Nanobody binder for a stress-response A/B barrel protein: design rounds

The target is the stress-response A/B barrel domain-containing protein from Chara braunii; the sequence used may be one domain of it.

Target sequence: MLRHVALLEMKDGTPDSAVAGILTELESLKRTLPAEVKLVNYTFGQDAGLVPSGNAHVAVVADFEDEDGYRAYQSNAEHQAIIKNFIIPHLRKLTTSQFIIKA

Starting nanobody (VHH), the first baseline: EVQLVESGGGLVQAGGSLRLSCAASGFTVSDYVMTWYRQAPGKEREWVAAILSNGRTYYADSVKGRFTISRDNSKNTVYLQMNSLKPEDTAVYYCNVNIRLRGESDKDYWGQGTQVTVSS

Computed backbone of the complex, before any changes:
Amino acid sequence: MLRHVALLEMKDGTPDSAVAGILTELESLKRTLPAEVKLVNYTFGQDAGLVPSGNAHVAVVADFEDEDGYRAYQSNAEHQAIIKNFIIPHLRKLTTSQFIIKA
Amino acid sequence: EVQLVESGGGLVQAGGSLRLSCAASGFTVSDYVMTWYRQAPGKEREWVAAILSNGRTYYADSVKGRFTISRDNSKNTVYLQMNSLKPEDTAVYYCNVNIRLRGESDKDYWGQGTQVTVSS
Repeated sequence: MLRHVALLEMKDGTPDSAVAGILTELESLKRTLPAEVKLVNYTFGQDAGLVPSGNAHVAVVADFEDEDGYRAYQSNAEHQAIIKNFIIPHLRKLTTSQFIIKA
Repeated sequence: EVQLVESGGGLVQAGGSLRLSCAASGFTVSDYVMTWYRQAPGKEREWVAAILSNGRTYYADSVKGRFTISRDNSKNTVYLQMNSLKPEDTAVYYCNVNIRLRGESDKDYWGQGTQVTVSS
């Protein structure tokens, strides 16, 4: 199983409605991603505010059966549209990692 | 000190090409989202293209397939290759980064802009 983690640092002054919009679009994407993505788990959320500073503002965790699923996710048109229209306008920095999880 | 310096603008005939450069100093371009914007006279500044820290690129619908954003980390420079230029691409083009300096709020940094004029 392949786990993909994305951490989004938003620009200061990004309105709460913009962050909520990102989460709403990701919920929609969770329902519409095609079977070729081989999605096992898809979890995302706003930072819980447990530390004073330094955390990313949004985290996305996606699990795929294999690398082909991950590549289908990355090239997916709805996913790309969300990044372009909802994330990029507010994004300061993106940090990602992909790693193997053994059952 | 964070600085961005755009260059490579000019006058070009419709269908022509230009390559814009954004030389950056005071930070590493590959650590941040680097973005090109443009502003036509009397219009709001609009997003054109972005390159993310992981190297992925995104484009406004109006330029997709014609423009390519890239970077050269050894020169700390971001590029915008503009092909198949149209009169509606006429604008001042700006490079942008948003950075949080230690102990401060984040800040948008803009270059001075470079004029692109596309004649019919």

Nothing here was tested at the bench: the structures are computed, and every effect on binding is a model's prediction. Residues are numbered sequentially along each chain as shown, not by an antibody numbering scheme.

Round 1 makes two substitutions in the starting design, Y59W/N98E. The double variant is less likely to bind, by the model, so the baseline stays as it was. In the baseline, Y59 in CDR2 sits at the edge of the interface, only just within reach of the target's K84. N98 in CDR3 is more involved, resting against the target's K11 and R92. The model can't place either new side chain with confidence, so the new contacts are unknown. Both target residues beside position 98 are positively charged, and on charge alone a glutamate should be welcome there. The contacts therefore don't explain the drop, and the pair doesn't show which substitution is responsible.

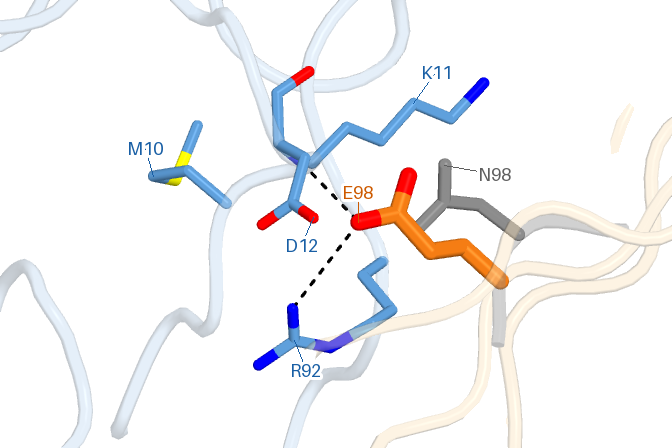
Close-up of N98E near the target's M10, K11, D12 and R92, with the old side chain in gray, the new one in orange and the target's residues in blue. Dashes in these pictures mark polar contacts in a single prediction; the text goes by what most predictions agree on, which may be fewer bonds.

Round 2 tests N98E alone on the same baseline. It underperforms the baseline in silico and isn't carried forward. This isolates the CDR3 change: glutamate at position 98 is predicted to hurt even when Y59 is left alone. The asparagine it replaces is small, polar and uncharged, and it lies against the target's K11 and R92. The glutamate has no reliable modelled position. One possible reason is that the target's D12, also negatively charged, is close by and offsets any attraction to the two basic residues.

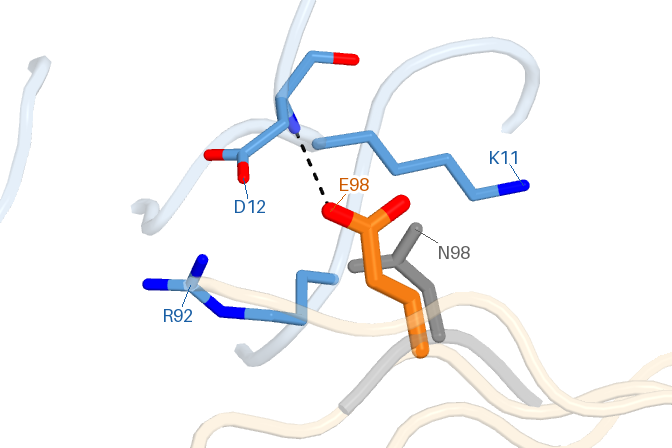
Close-up of N98E alone, with the target's K11, D12 and R92.

Round 3 pairs Y58L in CDR2 with R100D in CDR3. The variant is predicted to bind worse, and the baseline is kept. Y58 hydrogen-bonds to the target's Q80 and packs against Q80, I83 and I88. R100 forms a salt bridge with the target's D12 and also lies against R92, although those two positive charges sit close together. Neither replacement is placed confidently. Leucine is greasy but can't hydrogen-bond through its side chain, and aspartate reverses the charge that pairs with D12. Either loss could plausibly contribute, and this round can't separate them.

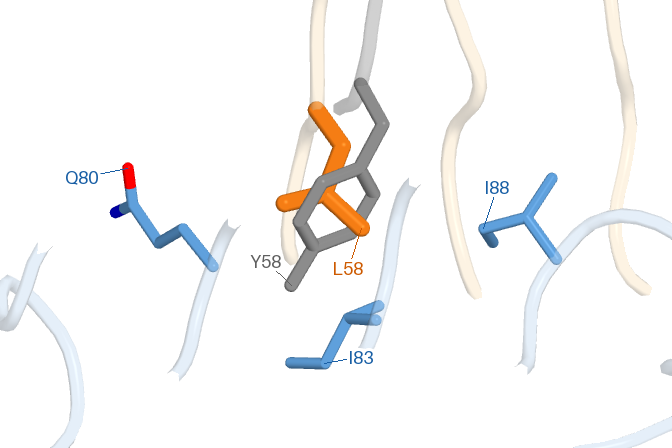
Close-up of Y58L, with the target's Q80, I83 and I88.

Round 4 combines Y59K in CDR2 with D108P in CDR3. The model ranks it about level with the baseline, which stays in place. K59 gains a hydrogen bond from its own backbone to the target's K84, where Y59 had only a marginal contact. D108, which just reaches the target's K11, gives way to a proline with no steady contact. Elsewhere, the binder's A50 loses its packing against the target's I88. The gain and the losses may roughly cancel. Note that the new hydrogen bond comes from the backbone, so it says little about whether a lysine side chain suits this spot beside another lysine.

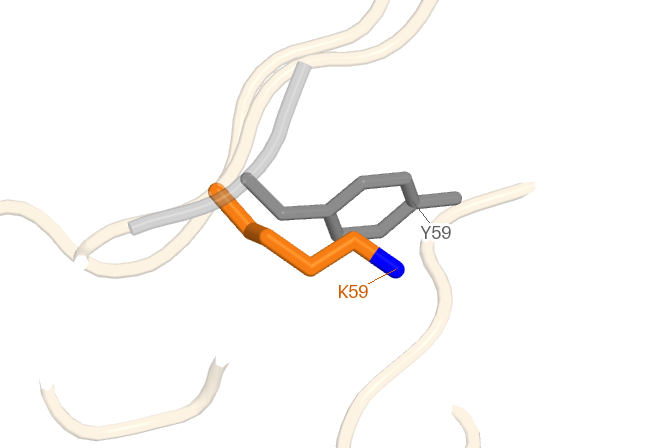
Close-up of Y59K, where no target residue is close enough to be drawn.

Round 5 substitutes N54I in CDR2 and D106W in CDR3. Its predicted affinity is lower than the baseline's, so neither change is kept. N54 has only slight contact with the target's L94 and T96. D106 is far busier: it forms a salt bridge with the target's R92, its side chain hydrogen-bonds to the backbone of D12, its own backbone also hydrogen-bonds to D12, and it packs against K11, D12 and R92. Its one awkward feature is its closeness to the like charge of D12. Tryptophan is bulky and carries no charge, so it can't replace the salt bridge, which may be part of the reason. Neither new residue has a trustworthy pose, and the two effects aren't separated.

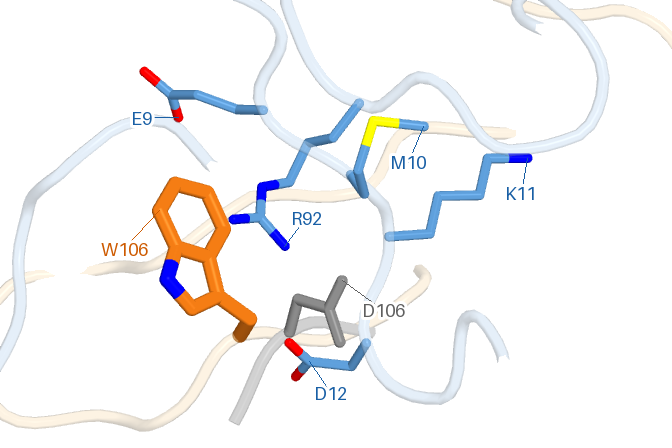
Close-up of D106W, with the target's E9, M10, K11, D12 and R92.

Round 6 changes a single CDR3 residue, D106T. It scores below the baseline and is dropped. Threonine is much smaller than tryptophan and can still hydrogen-bond through its side chain, but it has no charge to pair with the target's R92. That loss is a likely cause, though the threonine's actual contacts can't be read from the model with any certainty.

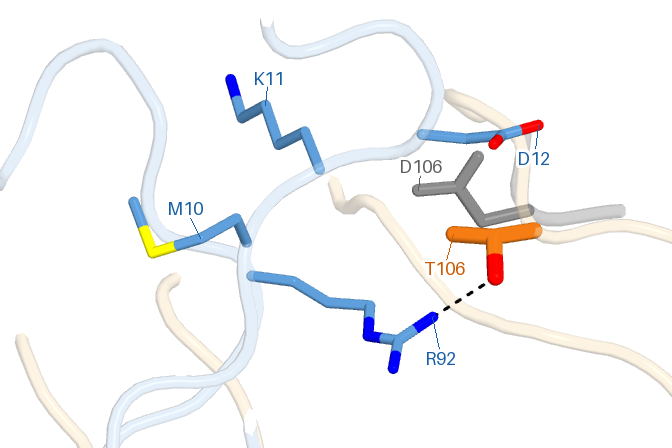
Close-up of D106T, with the target's M10, K11, D12 and R92.

Round 7 tries D106P at the same position. This variant is also less likely to bind, by the model, and the baseline is unchanged. Proline has neither a charged side chain nor a backbone N–H, so it can offer the target's R92 no salt bridge. As with threonine, the prediction is consistent with a need for the acid here, but the proline's placement is uncertain.

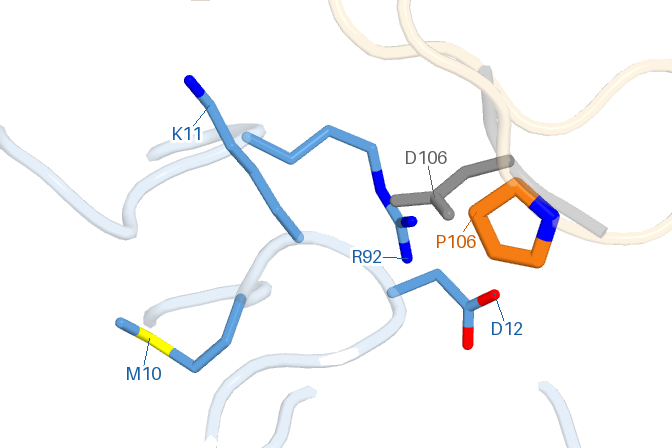
Close-up of D106P, with the target's M10, K11, D12 and R92.

Round 8 joins D31S in CDR1 to Y58I in CDR2. The model predicts weaker binding than the baseline, which remains. D31 makes only a fringe contact with the target's K93, whereas Y58 holds its hydrogen bond to Q80 and its packing against Q80, I83 and I88. Isoleucine is hydrophobic, but it lacks both the aromatic ring and the hydroxyl of tyrosine, which may matter against this surface. Serine also removes a negative charge near a lysine, so the fault can't be pinned on position 58 alone.

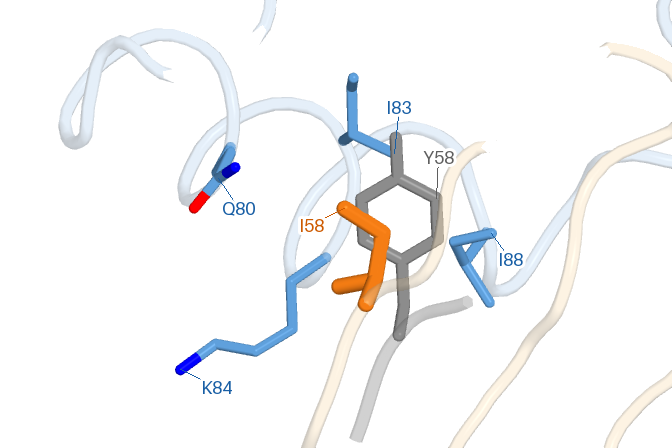
Close-up of Y58I, with the target's Q80, I83, K84 and I88.

Round 9 makes two CDR3 substitutions, N98E/D106N. Its predicted affinity falls below the baseline's, and the design isn't adopted. N98E has already been predicted to hurt alone, so the pair can't show how much D106N adds. Asparagine is close to aspartate in size and remains polar, but it is neutral, so the salt bridge with the target's R92 can't form. No dependable pose is available for either new side chain.

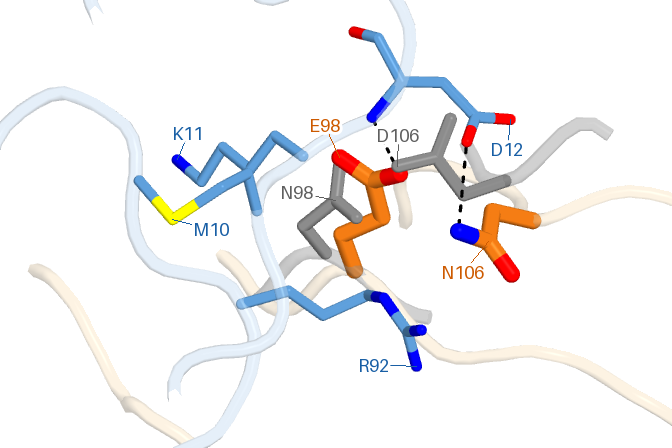
Close-up of D106N and N98E, with the target's M10, K11, D12 and R92.

Round 10 brings together L52F in CDR2 and D106I in CDR3. The variant is predicted to bind far worse than the baseline, which is retained. L52 packs against the target's I88, L91 and L94, a hydrophobic patch. Phenylalanine keeps the greasy character but is larger, while isoleucine at position 106 gives up the charge that pairs with R92. Both changes touch well-used positions, and the model settles on no clear pose for either, so the size of the drop can't be divided between them.

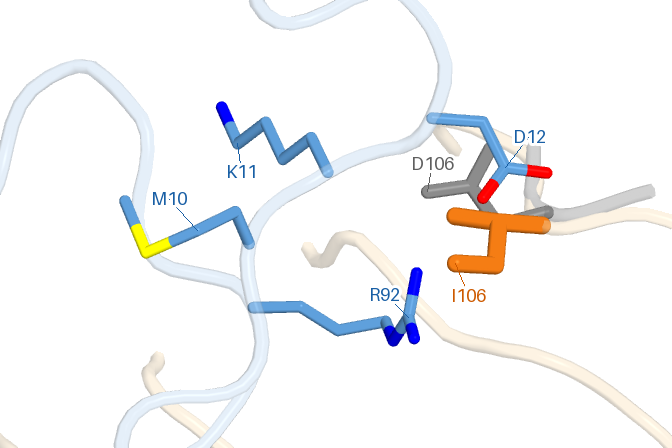
Close-up of D106I laid onto the earlier design's pose, with the target's M10, K11, D12 and R92.

Round 11 pairs Y58N in CDR2 with R100I in CDR3. It underperforms in silico, and the baseline holds. Asparagine is polar but small and not aromatic, a poor match for the packing that Y58 makes with the target's I83 and I88. Isoleucine can't form R100's salt bridge with the target's D12, although it would also remove the like charge beside R92. Neither new side chain is positioned with confidence, and the round doesn't show which loss matters more.

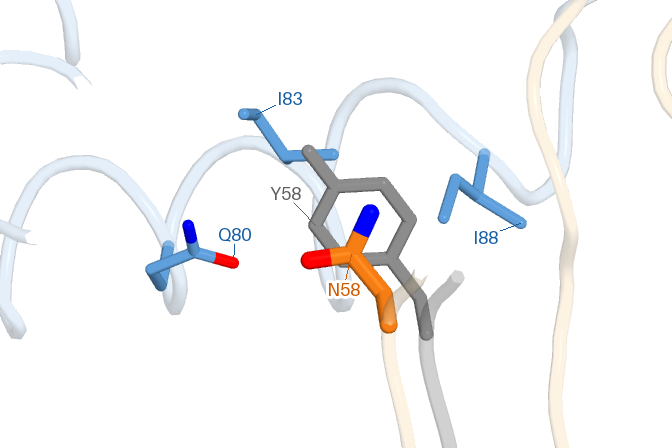
Close-up of Y58N, with the target's Q80, I83 and I88.

Round 12 makes one substitution in CDR2, L52Y. The model ranks it far below the baseline, so L52 stays. Here the change stands alone, and its predicted cost is large. L52 lies against the target's I88, L91 and L94, and tyrosine brings both extra bulk and a polar hydroxyl to that hydrophobic patch. Poor fit is a reasonable inference, but the modelled pose is too uncertain to confirm it.

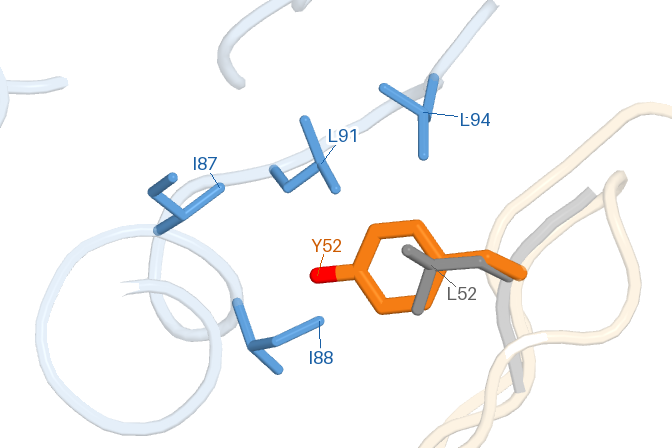
Close-up of L52Y laid onto the earlier design's pose, with the target's I87, I88, L91 and L94.

Round 13 substitutes two CDR2 residues, N54T/Y59E. The pair is more likely to bind, by the model, and becomes the new baseline. T54 keeps the same slight contact with the target's L94 and T96 that N54 had. E59 gains a hydrogen bond from its backbone to the target's K84. K59 gained the same bond in round 4 without a predicted benefit, although other changes came with it. A negative side chain near K84 may suit the site better than a positive one, but no salt bridge is modelled, and the two substitutions aren't tested apart.

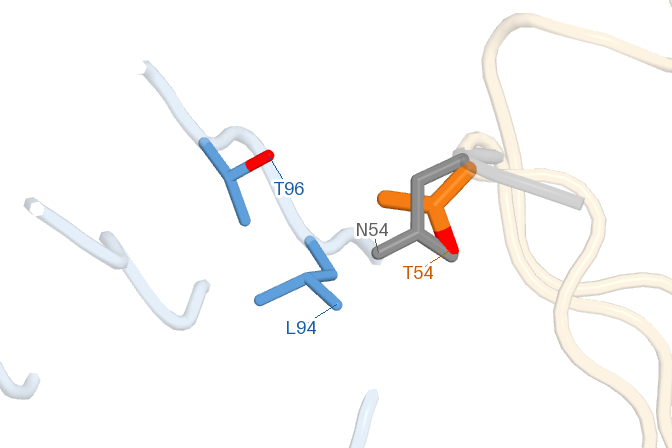
Close-up of N54T, with the target's L94 and T96.

Round 14 changes one CDR1 residue, Y32R. This variant scores far above the baseline and replaces it. The contacts don't explain why. Y32 had only a marginal contact with the target's R92, and R32 sits close to K93, where two positive charges should repel rather than attract. Because the substitution stands alone, the predicted gain does belong to it, but its cause remains open.

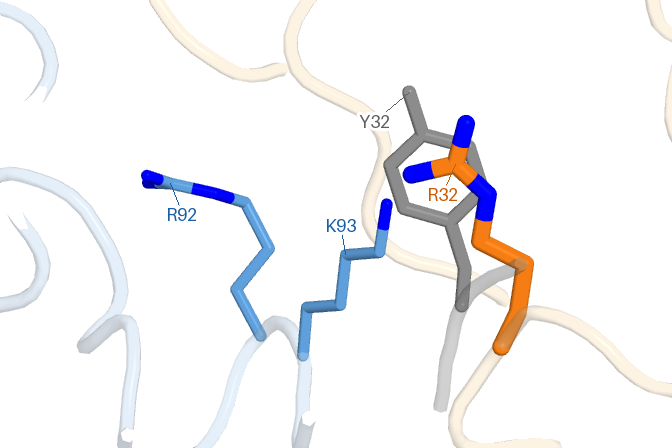
Close-up of Y32R, with the target's R92 and K93.

Round 15 makes two CDR2 substitutions, R56F/Y58F. Predicted affinity is higher than the baseline's, and the design is carried forward. R56 had been hydrogen-bonding to the backbone of the target's Q74; F56 packs against Q74 instead. At position 58, the hydrogen bond to Q80 disappears, but the phenylalanine keeps the tyrosine's packing against Q80, I83, K84 and I88. Keeping the aromatic ring probably helps the design tolerate that loss. Which of the two phenylalanines brings the gain isn't known.

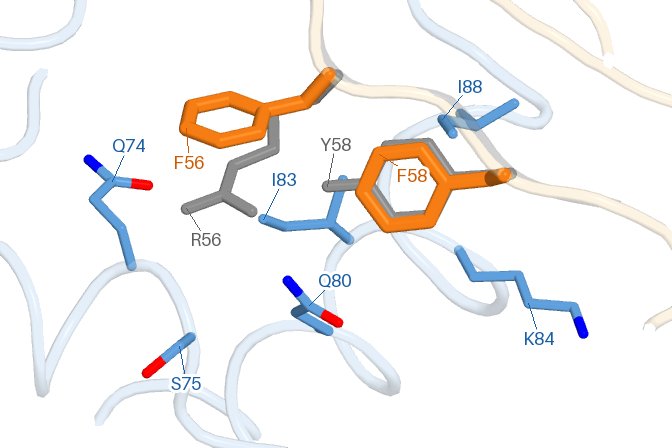
Close-up of Y58F and R56F, with the target's Q74, S75, Q80, I83, K84 and I88.

Round 16 tests F56Y on the new baseline. The model sees essentially no difference, so F56 is kept. Y56 still packs against the target's Q74 and adds a hydrogen bond to Y70. That extra bond brings no clear predicted advantage, perhaps because the aromatic packing common to both residues matters more here.

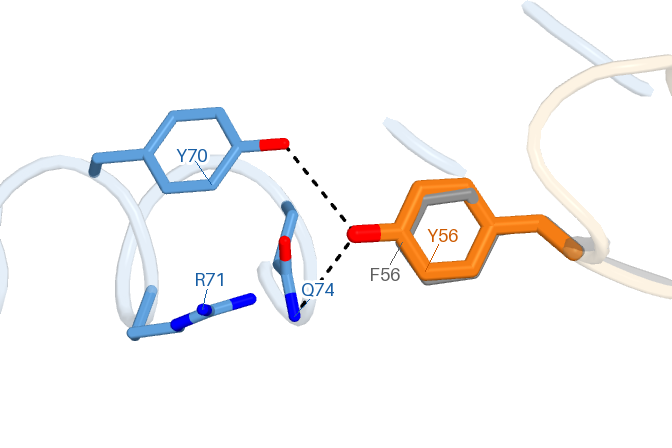
Close-up of F56Y, with the target's Y70, R71 and Q74.

The best design overall is the one from round 15. It carries Y32R, N54T, R56F, Y58F and Y59E, and it is predicted to bind far better than the starting nanobody.

Final sequence: EVQLVESGGGLVQAGGSLRLSCAASGFTVSDRVMTWYRQAPGKEREWVAAILSTGFTFEADSVKGRFTISRDNSKNTVYLQMNSLKPEDTAVYYCNVNIRLRGESDKDYWGQGTQVTVSS

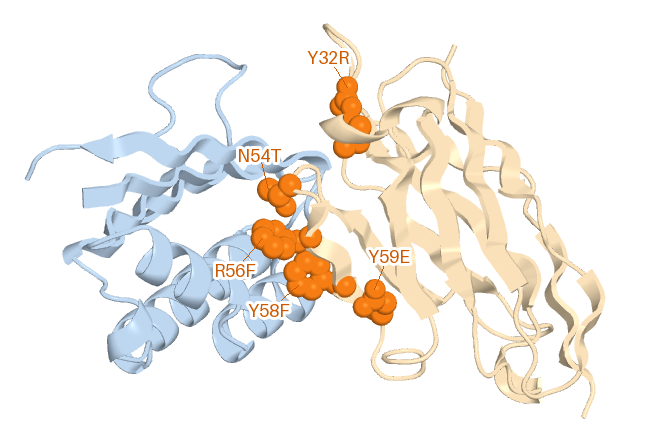
The whole final complex, with the target in pale blue, the binder in pale orange and the side chains that differ from the start shown as orange spheres.

Taken together, the predictions favor a binder that meets this target with a greasy, partly aromatic CDR2 and a charged, polar CDR3. At the center of CDR2, position 52 favors leucine against the target's I88 and L94: tyrosine alone is predicted to be very costly, and phenylalanine did badly too, though alongside another change. Position 58 favors an aromatic ring over the target's Q80, I83, K84 and I88. Phenylalanine serves there without tyrosine's hydrogen bond, while leucine, isoleucine and asparagine all appeared in weaker designs, always with a second substitution. Position 56 accepts phenylalanine or tyrosine about equally, packed against Q74.

In CDR3, position 106 favors aspartate, which pairs with the target's R92 and hydrogen-bonds to D12. Threonine and proline are each predicted to hurt alone, and tryptophan, asparagine and isoleucine fared no better in combinations. Position 98 favors the small, neutral asparagine over glutamate, despite the basic residues beside it. Arginine at position 100 is best left alone, since both designs that replaced it scored lower, but it was never tested by itself.

At the rim, glutamate at position 59 looks promising near K84, though it was tested only together with N54T. Arginine at position 32 has the clearest predicted benefit of any single change and the least obvious explanation, so it is better treated as an observation about this design than as a rule about charge. The main things to avoid are extra bulk at position 52 and the loss of the acid at position 106.